Engineer: The site on this RNase from Parenemella sanctibonifatiensis mixes aromatic and aliphatic side chains with arginines and aspartates, so a binder faces greasy surface and both signs of charge.

The target is: MPAAHLSGVPGGEVRPRPGDRVALRMSKWDGSPHWATDFTYLGRDEAGHWLGGAVGERLWRPGADFGSAIAWVRCVPDLEGWIATIDQPPHLVHHYVDIATPPLWQPTAEGWLVSSVDLDLDVVRDRRLREGHDDVVWVDDRDEFAEHQRRFNYPAPLIARAEHDCDTVEQRVRDRVHPFGDRGDRWLADWVAAAGQPWNPATPEGQP

The starting minibinder is: MTYADIDVEAYTREEKIEVLKEANERFGLGYTDEKIESASDEKLEQMIRKNNFMGGFLEILEKFR

Structure prediction before any mutation:
Amino acid sequence: MPAAHLSGVPGGEVRPRPGDRVALRMSKWDGSPHWATDFTYLGRDEAGHWLGGAVGERLWRPGADFGSAIAWVRCVPDLEGWIATIDQPPHLVHHYVDIATPPLWQPTAEGWLVSSVDLDLDVVRDRRLREGHDDVVWVDDRDEFAEHQRRFNYPAPLIARAEHDCDTVEQRVRDRVHPFGDRGDRWLADWVAAAGQPWNPATPEGQP
Amino acid sequence: MTYADIDVEAYTREEKIEVLKEANERFGLGYTDEKIESASDEKLEQMIRKNNFMGGFLEILEKFR
């Protein structure tokens, strides 16, 4: 099985439920480990599955192992080639979107495993917290993407898909199209308001 | 003090480099010294802004003000 086409959607009678643990495990194209993070499943909407990351939660990969200074949420689409992050103020970045292979969901003894291959490109919305400044949107790591095309021998269709997904996401972020607008911010605000309490939403999908 | 009180653009190039070198070593950001030292001022600022969610990063910024 080529690693580039890992995809999956939770099954009809078995699916993640609010409060479930979710392990998100990224890799590079050659299968080597990249970022590992752990979350609370919050629910879903039409943009995808929503995950909550708490202050102090571990982030690690070979060479890095630290705790988050902020609370955050992630939006994991069912079939799209990206994974979005929305970060709590005062972090200087509002949105951080990894271009990646469509995620694969697998049940585990501890909850759920979500896996995806990082494809280097990131779309960033830089929060300008000072009055009179507009947010700035940029694409990061284009040089790394070019180098990895050679180093990992990315197939041409993968390159084309990653570039297309990056362009599409960049425009969605600029235009504040969900999840990059008020509804995404609401997922974060509700997660922050829970503040270490069990995640106990008013609806089965996790929406208050 | 919060990040809302910190103006990354007000740091000198030398201060931005030192912040990133310390953060890189402490948190394993994956940069080489050469990448940090050769980056434009705009790139240095982006590198600081995207990485400041790590516990302890604010203390590094305050150290070099």

Analyst: All structures and binding effects here are computed predictions, not measurements.

Engineer: Does V8I in the binder help or hurt?

Analyst: Neither, by prediction. Valine and isoleucine both just graze target L92 from a loop, and binder Y3 loses contact with target P90 at no evident cost. The starting design remains the current lead.

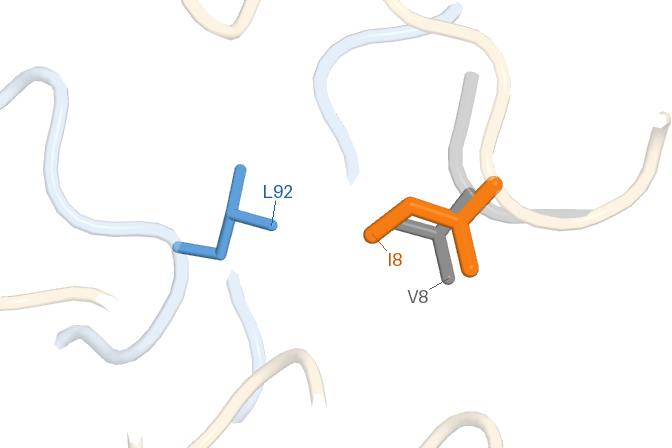
V8I beside target L92, with the old side chain gray, the new one orange and target residues blue. Each close-up shows one of several predicted models, with close polar atoms joined by dashes; the description keeps to bonds found in a majority of the models.

Engineer: Give me a call on N52S: keep, cut, or indifferent?

Analyst: Keep; predicted binding improves. In helix 3, serine preserves the hydrogen bond to target H91 but gives up packing against L92. Binder Y3 and A4 gain contacts with target H91 and P90, respectively, so the smaller side chain may let their loop settle closer.

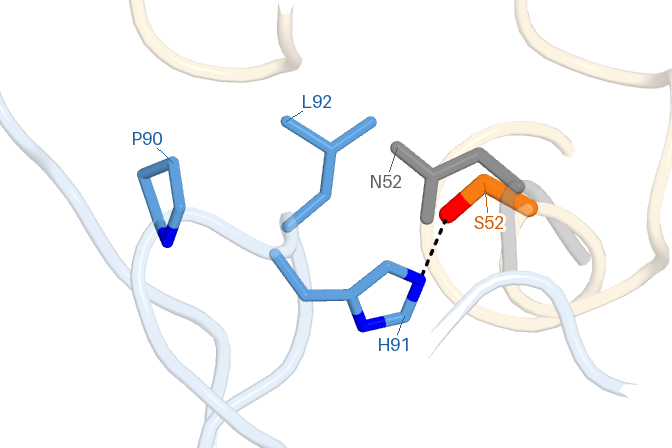
N52S with target P90, H91 and L92.

Engineer: Is the A4D/Q46K/M54N variant predicted to bind more strongly?

Analyst: No, it appears to bind far more weakly. Binder position 4 leaves target P90, while 46 and 54 still touch target W138 and F66. Binder F53 and G55 lose their backbone hydrogen bonds to target A69 and G67. A polar asparagine between them may unsettle the loop, but the mutations' effects cannot be separated.

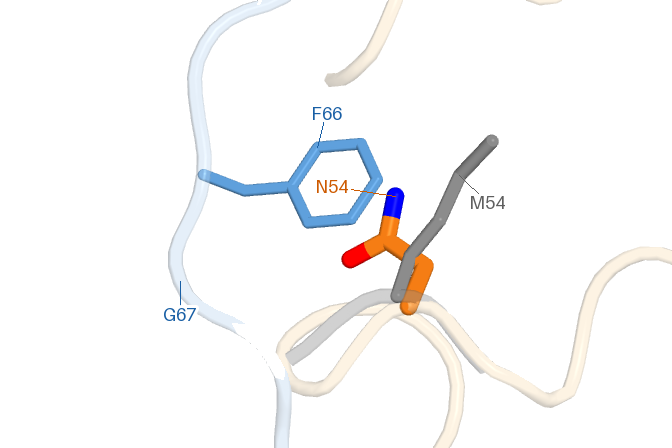
M54N with target F66 and G67.

Engineer: Is the binder improved by E45N?

Analyst: The prediction says so, and it joins the current lead. Neither residue at this helix 3 position holds a steady target contact. Binder Y3 and I6 gain packing against target I70 and L92, suggesting an indirect benefit.

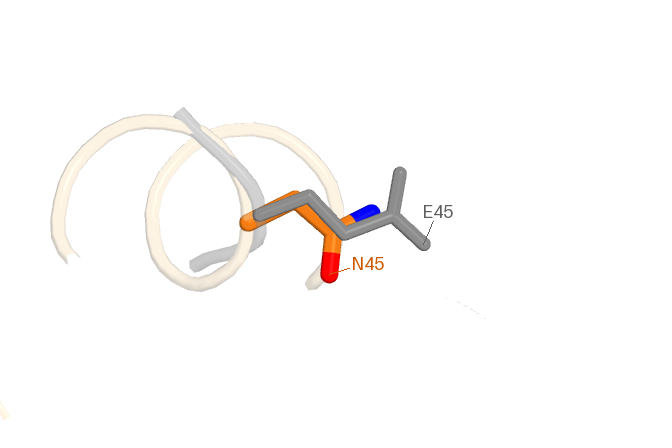
E45N, with no target residue near enough to draw.

Engineer: Does R49Y help or hurt?

Analyst: It hurts predicted binding. This helix 3 arginine forms a salt bridge with target D126 and a hydrogen bond to the backbone of target L92. Tyrosine keeps the packing but loses both bonds, which may outweigh relief from the like charge of target R128.

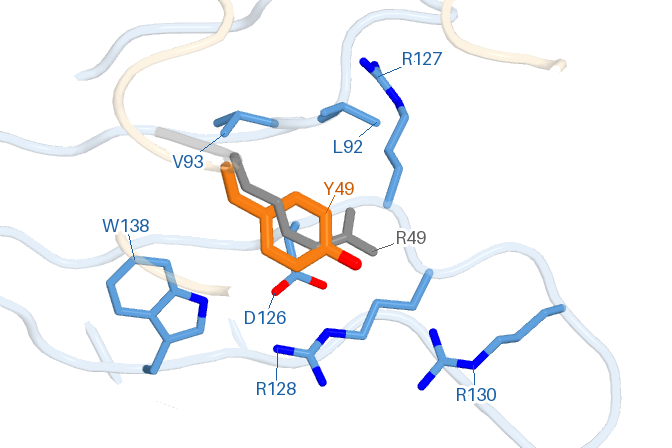
R49Y with target L92, D126, R128 and R130.

Engineer: What is the call on V8I in the current lead?

Analyst: Cut; modelled binding worsens this time. Isoleucine loses even valine's faint touch on target L92. So small a change hardly explains the result, but a mutation's effect can evidently depend on its background.

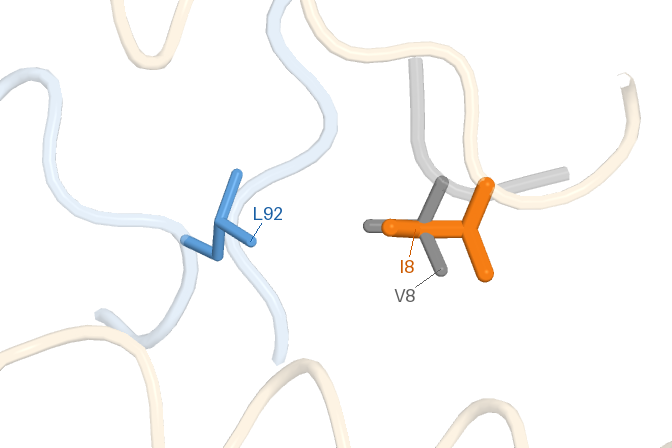
V8I beside target L92.

Engineer: Is the F27Y variant predicted to bind more strongly?

Analyst: No, far more weakly. Both rings reach from helix 1 to target F66, so the contacts don't explain it. One possibility is that the added hydroxyl sheds water without finding a partner.

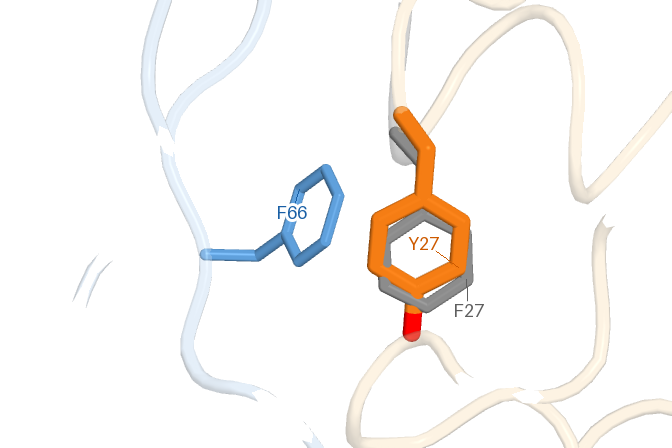
F27Y beside target F66.

Engineer: Is the binder improved by K43E?

Analyst: It appears not; predicted binding is about the same, and K43 stays. Reversing this helix 3 charge removes a salt bridge to target D140, suggesting that the bridge contributes little.

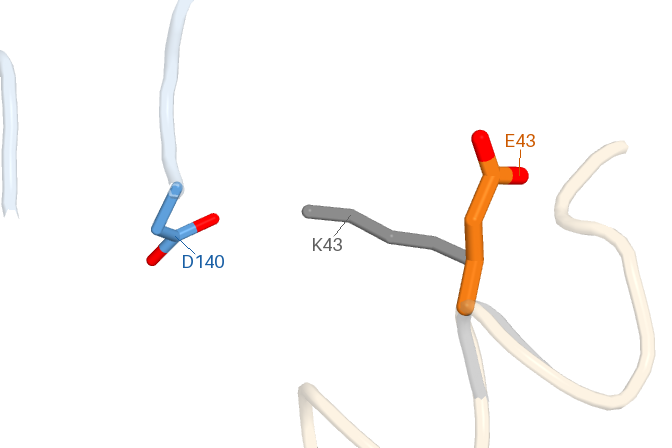
K43E beside target D140.

Engineer: Does D7K/K35H/K43Y help or hurt?

Analyst: It hurts greatly in the prediction, leaving no reliable bound arrangement. Binder D7 in a loop, K35 in helix 2 and K43 in helix 3 ordinarily pair with target R130, D143 and D140, respectively. Since the K43 bridge looks dispensable, the other charge changes or the tyrosine's bulk may matter more, but none is isolated.

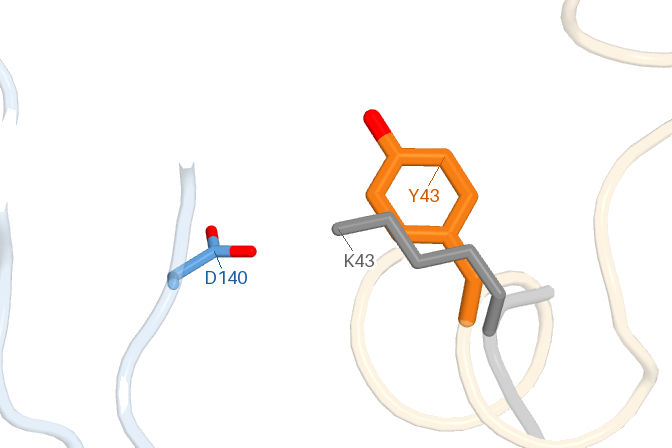
K43Y laid onto the earlier design's pose, beside target D140.

Engineer: Keep, cut, or indifferent on M54E?

Analyst: Cut; computed binding worsens sharply. Glutamate still touches target F66, but binder F27 loses that ring, and binder G55 loses its backbone bond to target G67. As with asparagine earlier, a polar group seems a poor substitute for methionine against an aromatic surface.

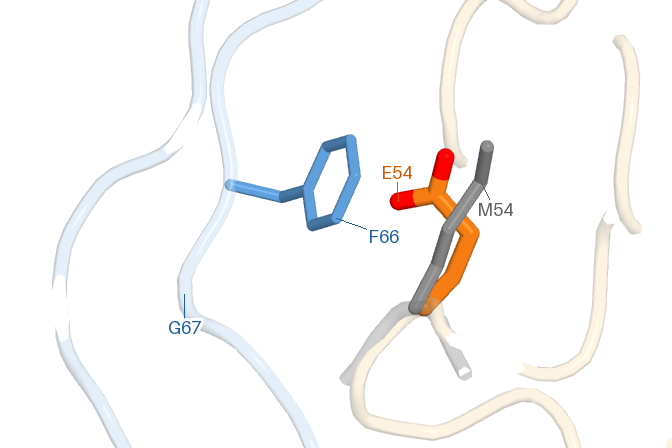
M54E with target F66 and G67.

Engineer: Is Q46R/R49D/K63R predicted to bind more strongly?

Analyst: Yes, it appears to, and all three enter the current lead. In helix 3, R46 keeps the packing on target W138 and adds a hydrogen bond to the backbone of target D135. Binder D49 trades the bridge to target D126 for one to R130, and removes a positive charge near target R128. Unlike tyrosine, it offers a replacement ion pair. Binder E9 also gains a bridge to target R130, while R63 in helix 4 makes no lasting contact. This round alone cannot divide the credit.

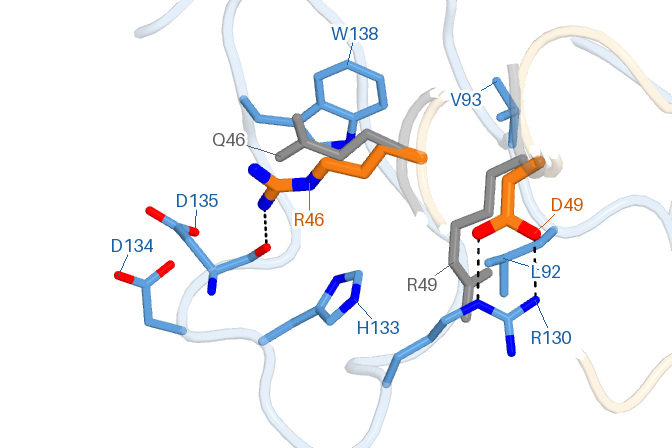
R49D and Q46R with target L92, R130, D135 and W138.

Engineer: Is the binder improved by F53L?

Analyst: It appears not; predicted binding is far worse, with no dependable placement on the target. This loop phenylalanine nestles among target L59, F66, I70 and H91 while its backbone bonds to A69. Leucine is also hydrophobic, but probably lacks the size and flat shape to span them.

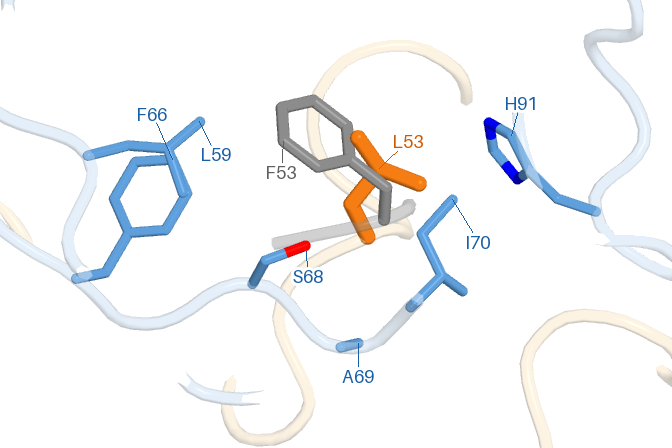
F53L among target L59, F66, A69, I70 and H91.

Engineer: Does N45Y/R46M/G55Q help or hurt?

Analyst: It hurts modelled binding. In the current lead, binder N45 now hydrogen-bonds to target H133. Tyrosine loses that bond, methionine loses the one to target D135, and binder D49 loses its bridge to target R130. Binder Q55 keeps the backbone bond to target G67 and adds packing along G67 to A69. The polar losses may outweigh that gain, though no single mutation can be blamed.

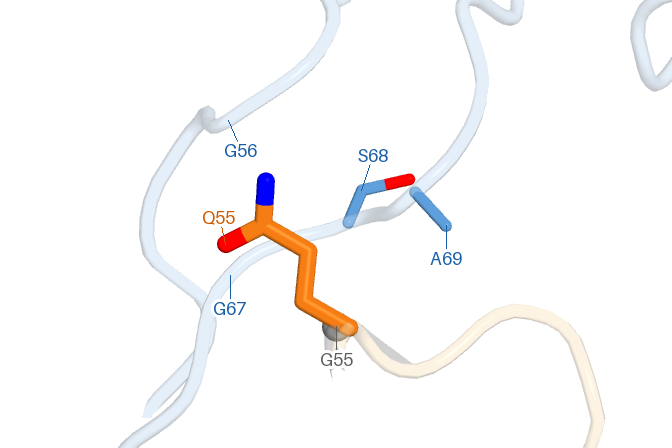
G55Q with target G67, S68 and A69.

Engineer: Give me a call on M54P.

Analyst: Cut; predicted binding falls steeply, and no trustworthy complex emerges. Proline replaces the methionine lying against target F66 and restricts the backbone. That plausibly distorts binder F53 and G55, which pair with the target's main chain on either side.

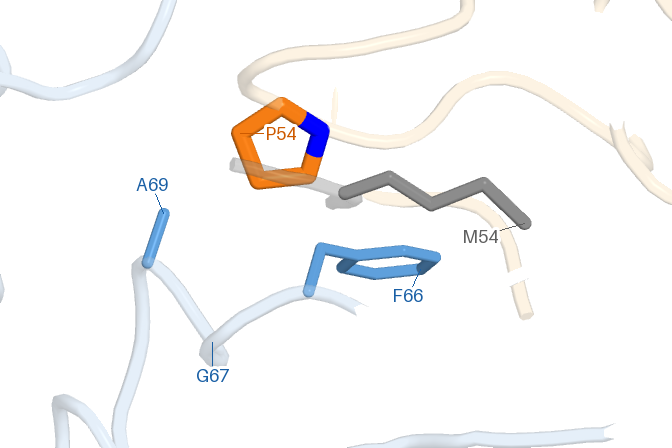
M54P with target F66, G67 and A69.

Engineer: Is the R46Q variant predicted to bind more strongly?

Analyst: No, it appears to bind more weakly. Glutamine still rests on target W138 but loses the bond to the D135 backbone, and binder D49 now sits near the like charge of target D126. This reversion isolates arginine's value in the current lead, probably a matter of reach and charge.

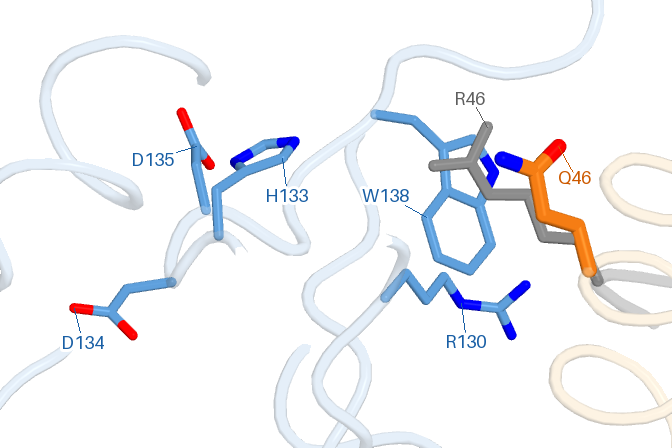
R46Q with target H133, D134, D135 and W138.

Engineer: Is the binder improved by K50R?

Analyst: It appears not; computed binding is much worse, and the bound position becomes uncertain. This helix 3 lysine lies against target Y96 and W138 while bridging to D140 and D141. Arginine keeps the charge, so its broader head probably fails to fit.

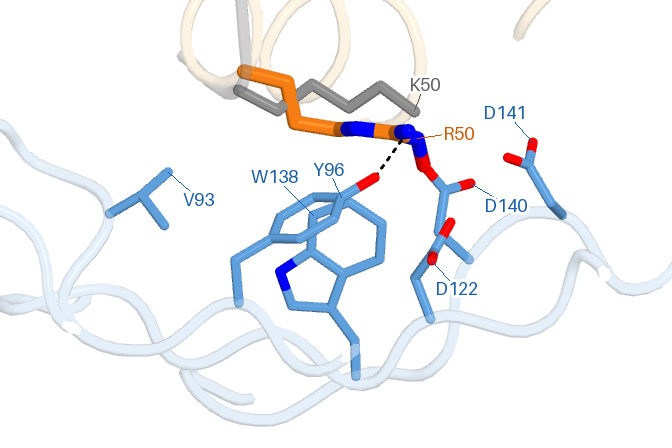
K50R with target Y96, W138, D140 and D141.

Engineer: Which design comes out best overall?

Analyst: The one carrying E45N/Q46R/R49D/N52S/K63R. It is predicted to bind far better than the start, with a confidently modelled interface.

Its sequence is: MTYADIDVEAYTREEKIEVLKEANERFGLGYTDEKIESASDEKLNRMIDKNSFMGGFLEILERFR

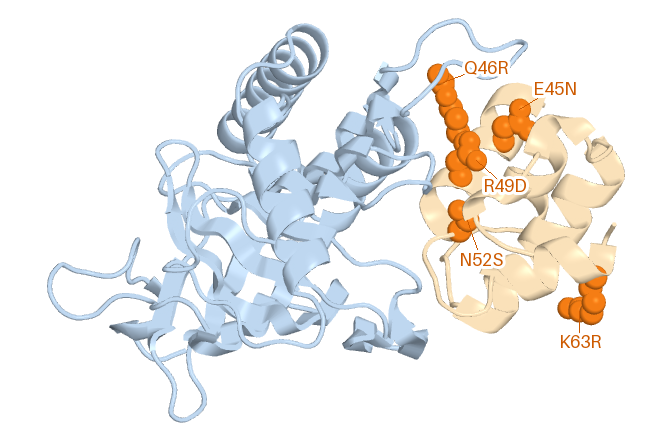
The final complex, with the target pale blue, the binder pale orange and side chains that differ from the start as orange spheres.

Engineer: What does this target want from a binder?

Analyst: The predictions favor a closely fitted hydrophobic cluster around target F66: phenylalanine at binder positions 27 and 53 and methionine at 54, with the loop backbone free to pair with target G67 and A69. Along helix 3, they favor lysine at 50 for target D140 and D141, arginine at 46 for target W138 and the D135 backbone, a small serine at 52 and a neutral asparagine at 45. Aspartate at 49 appears to suit target R130, at least alongside binder R46, while the charge at binder position 43 seems to matter little.

They disfavor polar residues or proline at binder position 54, and tyrosine at 49. Even conservative swaps are best avoided at the central contacts, where an added hydroxyl at 27, a smaller hydrophobe at 53 or a broader cation at 50 each carries a large predicted cost.